# Shaping a nanobody against CB1 cannabinoid receptor-interacting protein 1

The target was CB1 cannabinoid receptor-interacting protein 1 from Neoheterodontei.

Target sequence: MIPNLNMSIRIFKVDGATPIHMKPDGKRFQQAFTLKLNKDTDHVMAFNLRPATCIRKLMVNGELHKLELVKGKANDEEMDGRTYRTLFTTKGFELTKSGKRREILILIELENGVYMKVTLQCKVYAPGDKSHAQWGDKLSMIDMNCSLDPAHNYITILKEKYL

Starting nanobody, numbered sequentially along the chain: EVQLVESGGGLVQPGGSLRLSCAASGFIFILFSMSWVRQAPGKGLEWIGRILVSGSTSYNPSLKSLVTISRDNSKNTLYLQMNSLRAEDTATYYCARSDVFDDEASDGIGDLAYWGQGTTVTVSS

Backbone model:
């Protein structure tokens, strides 16, 4: 049972371990922040779950993703958490037209048949674009405070912070 | 299952060069930092260096002039180039996977979750 769950998501480019950027978008779009991504780019997407919670399956935009469990350091004071990594690619993404945004739907099956949905908003720029794609704040992580909805066996996100 | 298989060891003369390879399988290689460690006969483990997800490297200061670590993500392979070898470089050389992120503190050998079985290098005239 997972009555209270904290989940964080980190996303950075494999090449150079380079952070991705974000900008606030106000009320004009479904999400308050827009992640700025380059087309044809591989990323590390990492999930940290507290308390330690198993992810059984990860779907990103309808595609099953392989999760790699990260074995923590022996002296890590966060031994009660669990971290996974997956490869997230923007290969096959279309460039985002002016004034538009794209959603990334993340569906997470946790232990005990519990499900969680995270929707990210992004804008996709040309491969290697270093001007428009790198304008804005660097994304360190997306931190989510969550609770189990016992009536429907899914996780509700109570608060999220883009840091 | 995580597998790391080292190869390229053997006999080499003092002053010679050798390149070791580590073939990785059973995990998504590009998501992880990788390290080389060695153990001379009758001695403890000695960390050689590592290559991060980003491609950045760091080395044991006492070995920095002798070694270069590289990776080929398309081949899931880690490399150790050794030059100007000395008899004291005789050791079993291990490839290992580090689960620490690039921006996290590392304490070298203590962070290495998975190890290969090693390849032996002998430096002798």
């Amino acid at each position: 049972m997972i009555p209270n769950l904290n989940m964080s998501i980190r996303i950075f480019k494999v090449d150079g371990a380079t952070p991705i950027h974000m900008k606030p978008d106000g009320k004009r779009f479904q999400q308050a922040f827009t992640l700025k991504l380059n087309k044809d780019t591989d990323h590390v997407m990492a999930f940290n779950l507290r308390p330690a919670t198993c992810i059984r399956k990860l779907m990103v935009n309808g595609e099953l993703h392989k999760l790699e469990l990260v074995k923590g350091k022996a002296n890590d004071e966060e031994m009660d958490g669990r971290t996974y990594r997956t490869l997230f690619t923007t290969k096959g993404f279309e460039l985002t037209k002016s004034g538009k945004r794209r959603e990334i739907l993340i569906l997470i099956e946790l232990e005990n048949g519990v499900y969680m949905k995270v929707t990210l908003q992004c804008k996709v720029y040309a491969p290697g674009d270093k001007s428009h794609a790198q304008w804005g704040d660097k994304l360190s992580m997306i931190d989510m405070n969550c609770s189990l909805d016992p009536a429907h066996n899914y996780i509700t996100i109570l608060k999220e912070k883009y840091l | 299952e995580v597998q790391l298989v080292e190869s390229g060891g053997g006999l080499v003369q003092p002053g010679g060069s050798l390149r070791l390879s580590c073939a990785a399988s059973g995990f998504i290689f590009i998501l992880f930092s990788m390290s080389w460690v060695r153990q001379a006969p009758g001695k403890g483990l000695e960390w050689i260096g590592r290559i991060l997800v980003s491609g950045s490297t760091s080395y044991n200061p006492s070995l920095k002039s002798l070694v270069t670590i590289s990776r080929d993500n398309s081949k899931n392979t880690l490399y150790l180039q050794m030059n100007s070898l000395r008899a004291e470089d005789t050791a079993t050389y291990y490839c290992a996977r580090s689960d620490v992120f690039d921006d996290e503190a590392s304490d070298g050998i203590g962070d290495l979750a998975y190890w290969g079985q090693g390849t032996t290098v002998t430096v002798s005239s």

All structures and outcomes described here were computed by a model, and none was measured in an experiment.

## Round 1: F32E

The binder's F32, in CDR1, rested against target E68 and R85. With glutamate in its place, predicted affinity fell sharply, and the substitution was dropped. The complex could not be modelled reliably, but losing the ring and placing a negative charge beside target E68 probably both hurt.

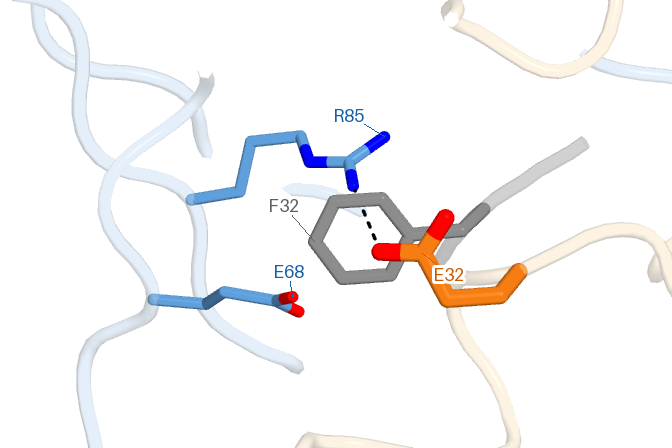
F32E beside target E68 and R85, with the old side chain gray, the new one orange and target residues blue. In every panel, a dashed line is a polar contact in that particular model; the text goes by what most predictions agree on, which may be fewer bonds.

## Round 2: F32Y/D102E

The same ring gained a hydroxyl, while D102 in CDR3, which touched target A17, was lengthened to glutamate. This variant was a poorer predicted binder than the start, and its placement was uncertain. Keeping an aromatic ring may have made the loss milder than in round 1, although the two substitutions were not separated.

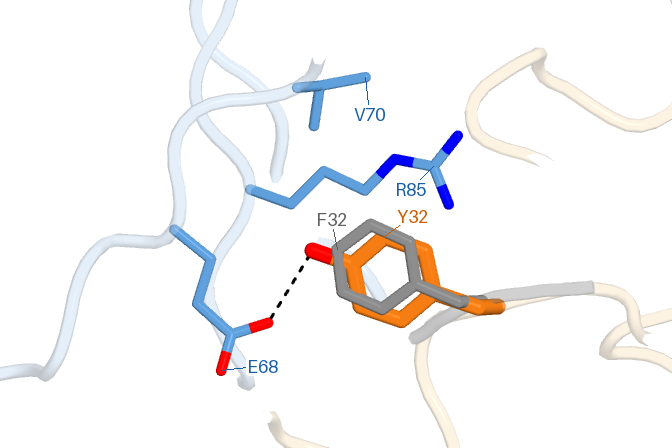
F32Y with target E68, V70 and R85.

## Round 3: D99T

In CDR3, D99 lay against target V70 and K71, hydrogen-bonded to the K71 backbone, and used its own backbone to bond with target R85. Threonine made a far poorer predicted binder than the start. No dependable pose emerged; the short, branched, neutral side chain plausibly could not replace the carboxylate as a hydrogen-bond acceptor.

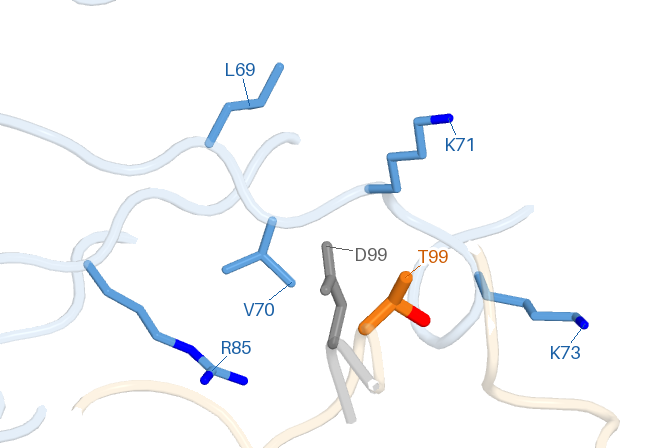
D99T among target L69, V70, K71, K73 and R85.

## Round 4: F101L

Leucine replaced F101 of CDR3, whose ring contacted target R10, A46 and R85. Predicted affinity rose, making this the best design so far. L101 stayed against target R85 and met F12 in place of R10 and A46. A smaller, more flexible hydrophobic group may have fitted this strand surface more comfortably.

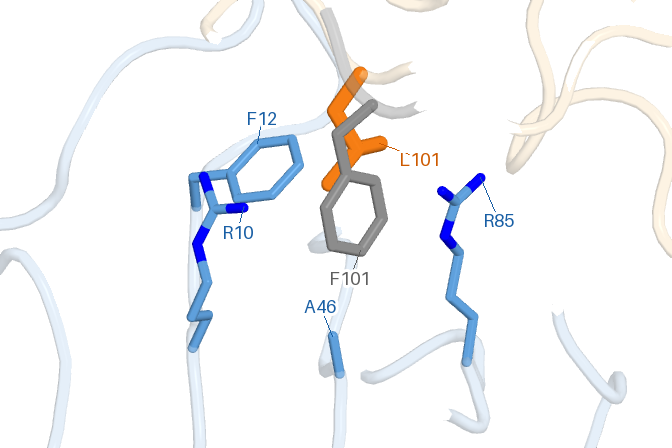
F101L with target R10, F12, A46 and R85.

## Round 5: F27P/D99E

F27 in CDR1, which only grazed target K66 and E68, became proline, and binder D99, bonded to target K71 and R85, became glutamate. Predicted affinity fell far below that of the F101L design, with no reliable pose. Proline could have distorted CDR1, or the longer acid could have displaced CDR3; this round alone could not distinguish them.

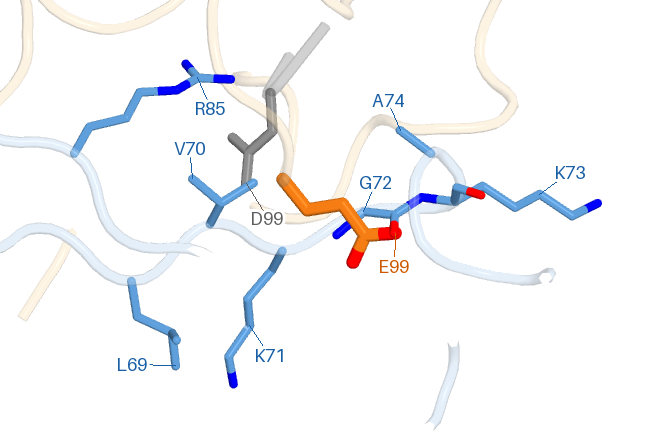
D99E laid onto the earlier design's pose, near target V70, K71, K73 and R85.

## Round 6: S54T/D103Y

S54 in CDR2 sat against target G16 and A17, and D103 in CDR3 formed a salt bridge with target R10. Changing them to threonine and tyrosine gave a much poorer predicted binder, which was set aside. Its pose was unresolved. Loss of the charge pair was one likely cost, and crowding by threonine's methyl group a possible second.

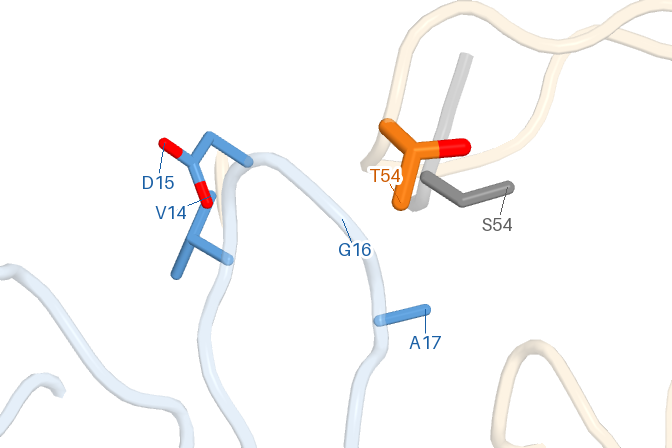
S54T beside target V14, D15, G16 and A17.

## Round 7: L31Q/F32E

Two hydrophobic CDR1 residues became polar. L31 had nestled against target V44, R85, T86 and L87, with a backbone hydrogen bond to R85, while binder F32 covered target E68 and R85. Predicted affinity fell steeply, and the F101L design stood. The variant could not be placed with confidence. Since F32E was already damaging alone, the effect of glutamine remained unknown.

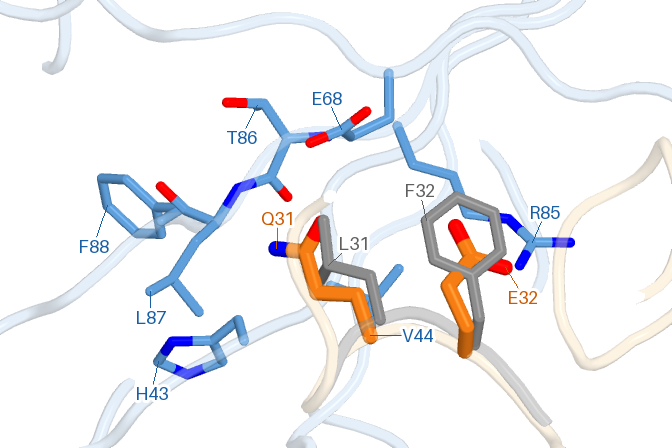
L31Q/F32E laid onto the earlier design's pose, near target V44, E68, R85, T86 and L87.

## Round 8: D99E/A113G

Glutamate again replaced binder D99, the partner of target V70, K71 and R85, while A113 in CDR3, which touched target K71, became glycine. The result was a better predicted binder, and both substitutions were carried forward.

E99 kept both hydrogen bonds but left target V70, and the G113 backbone bonded to target K71. Binder V100 gained a backbone hydrogen bond to target R85, L101 reached target R10, and D102 lost target A17. CDR3 seemed to have resettled, though neither substitution could be credited alone. In hindsight, F27P was the likelier cause of the loss in round 5.

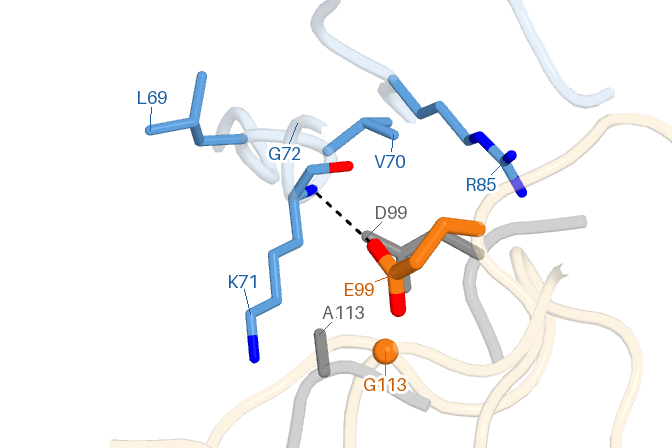
D99E/A113G with target L69, V70, K71, G72 and R85.

## Round 9: F32L/S54V

Leucine replaced the binder's F32 against target E68 and R85. Valine replaced its S54, which now shared a backbone-to-backbone hydrogen bond with target G16 and touched A17. Predicted affinity fell heavily, and neither was kept. Without a trustworthy pose, both the missing flat ring and the added branching in CDR2 remained plausible causes.

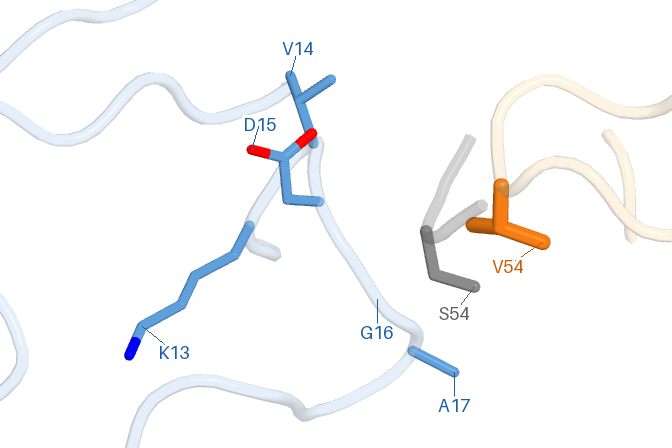
S54V beside target K13 through A17.

## Round 10: D103W

Binder D103, salt-bridged to target R10, was changed on its own to tryptophan. The variant was a poorer predicted binder than the round 8 design. The indole lay against target R10 and F12, but that packing apparently did not repay the lost charge pairing.

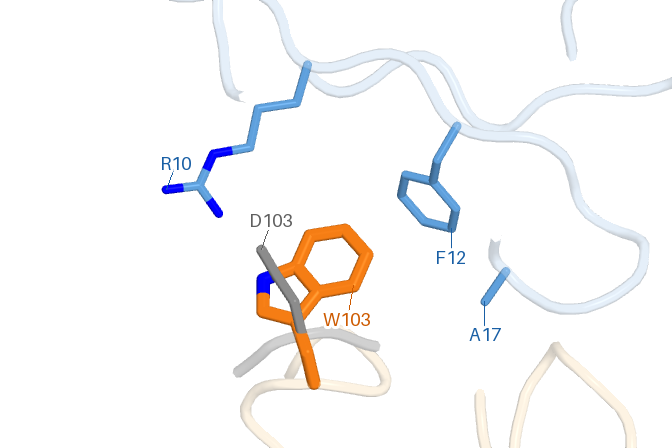
D103W with target R10, F12 and A17.

## Round 11: R97W

R97, at the base of CDR3, made only glancing contact with target L69 and K71. With tryptophan there, predicted affinity fell a long way, and arginine was retained. No firm pose was found, and such light contacts did not explain the loss. The arginine may have supported the shape of the loop.

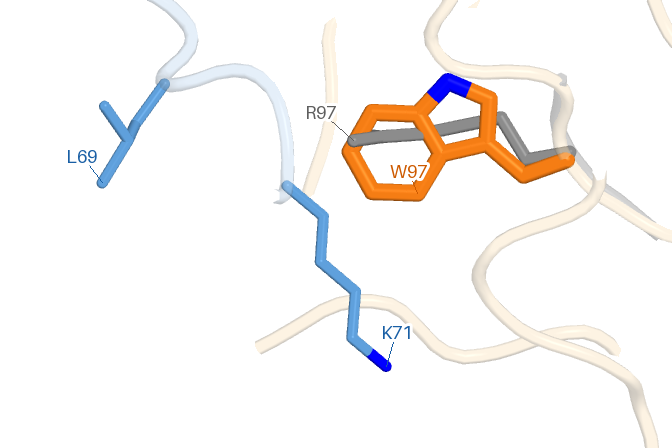
R97W laid onto the earlier design's pose, beside target L69 and K71.

## Round 12: F32V

Binder F32, still against target E68 and R85, was shortened to valine. This made a far poorer predicted binder than the best design so far, with an uncertain pose. Because valine added no charge, the result suggested that the site needed the ring's size or flat face as well as its hydrophobicity.

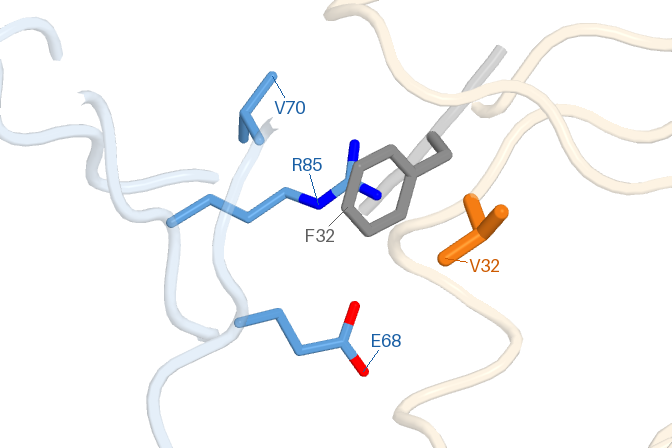
F32V with target E68, V70 and R85.

## Round 13: S54Y/E104D

Tyrosine replaced binder S54 beside target G16 and A17, and aspartate replaced E104 of CDR3, then salt-bridged to target R10. Predicted affinity fell sharply, so the pair was discarded. Y54 leaned on target V14 and D15 without the backbone bond to G16, and D104 held no steady contact with the target. Either lost interaction could have contributed.

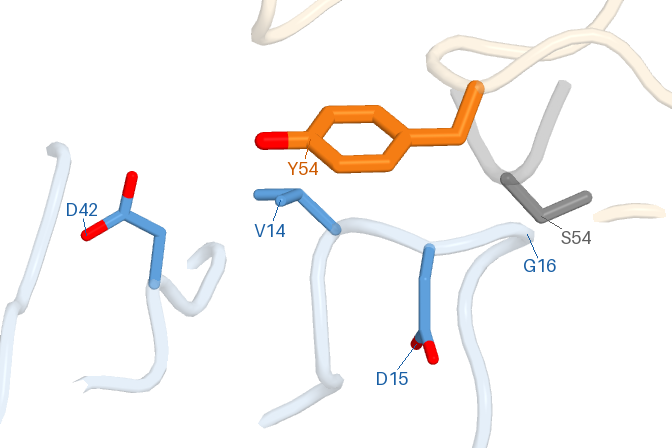
S54Y with the old binder laid onto the new pose, near target V14, D15, G16 and D42.

## Round 14: V53I/S106R

V53 in CDR2 contacted target F12, V14 and V44 and shared a backbone hydrogen bond with target D15; S106 in CDR3 had no lasting target contact. With isoleucine and arginine in their places, predicted affinity rose, giving a new best design so far.

The contacts did not account for the gain. I53 only brushed target F12, V14, V44 and R85, and R106 sat near the like charge of target K73.

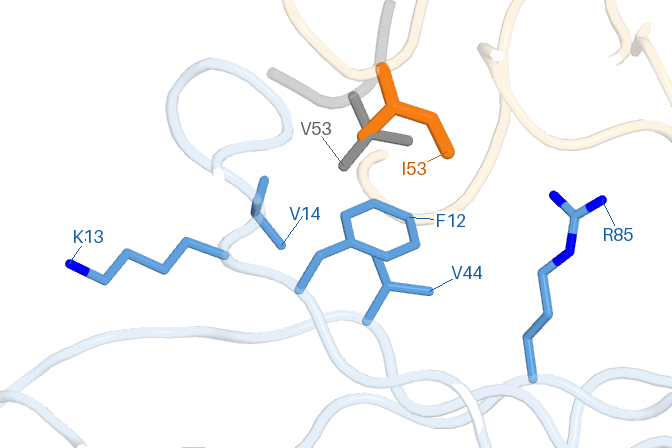
V53I among target F12, K13, V14, V44 and R85.

## Round 15: S54G/G110D

Binder S54, resting on target G16 and A17, lost its side chain, and G110 in CDR3, which skimmed target K73, became aspartate. This was a better predicted binder, and both substitutions were kept.

G54 formed a backbone-to-backbone hydrogen bond with target G16, and binder D102 regained target A17. Glycine may have eased the approach of the two backbones. D110 still made little contact with target K73, though its charge might have offset the nearby positive ones. The two contributions were not isolated.

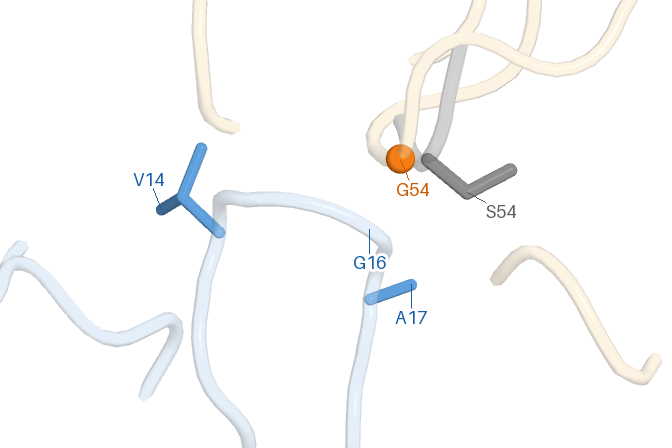
S54G beside target V14, G16 and A17.

## Round 16: F32R/E99D

Arginine replaced binder F32 against target E68 and R85, while binder E99, hydrogen-bonded to target K71 and R85, reverted to aspartate. Predicted affinity fell far below that of the round 15 design, and the pose was unreliable. Aspartate had served in earlier designs, so suspicion fell mainly on F32R, which removed the ring and risked repulsion from target R85.

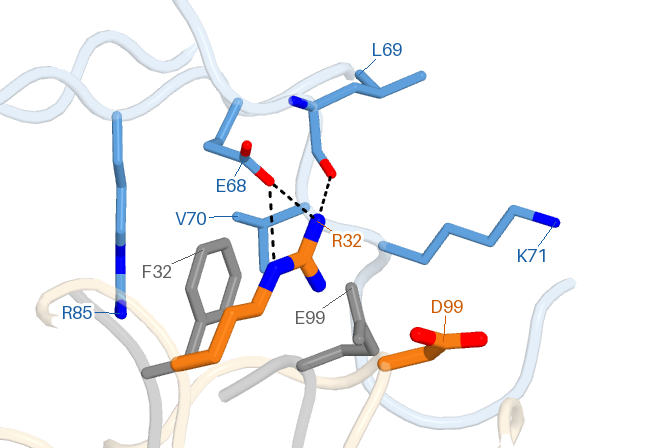
F32R/E99D with target E68, L69, V70, K71 and R85.

## The final design: V53I/S54G/D99E/F101L/S106R/G110D/A113G

The round 15 design was the best overall. It was a far better predicted binder than the start, with a confidently modelled interface.

Final sequence: EVQLVESGGGLVQPGGSLRLSCAASGFIFILFSMSWVRQAPGKGLEWIGRILIGGSTSYNPSLKSLVTISRDNSKNTLYLQMNSLRAEDTATYYCARSEVLDDEARDGIDDLGYWGQGTTVTVSS

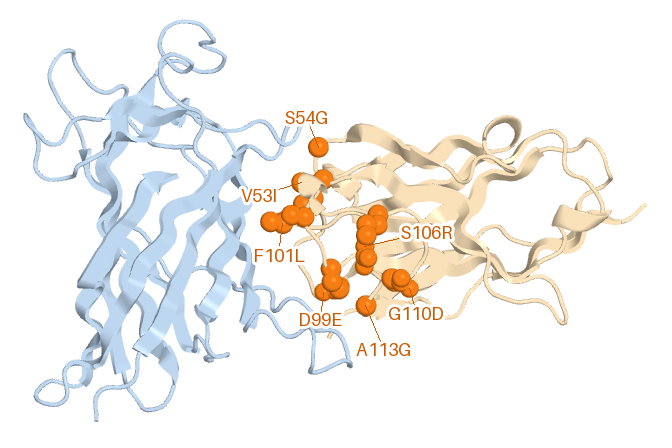
The whole final complex, with the target pale blue, the binder pale orange and side chains that differ from the start as orange spheres.

## What the target wanted from a binder

The predictions favored a hydrophobic CDR1, with I28 on target K66 and E68, I30 on target V14 and L87, and L31 across target V44 and R85 to L87. They favored phenylalanine at binder position 32, against target E68 and R85: every variant lacking it lost predicted affinity.

In CDR2, the preferred design had isoleucine at 53, finally resting on target F12 and V14, and glycine at 54 against the target G16 backbone. Residues larger than serine at 54 appeared only in far poorer predicted binders, though always with a second substitution.

In CDR3, the predictions favored an acid at 99 for the target K71 backbone, best as glutamate together with G113, plus leucine at 101 and aspartate at 103 facing target R10. They argued against removing the acids that paired with target R10, and against assuming that lightly contacting binder residues such as R97, and probably F27, could be replaced freely.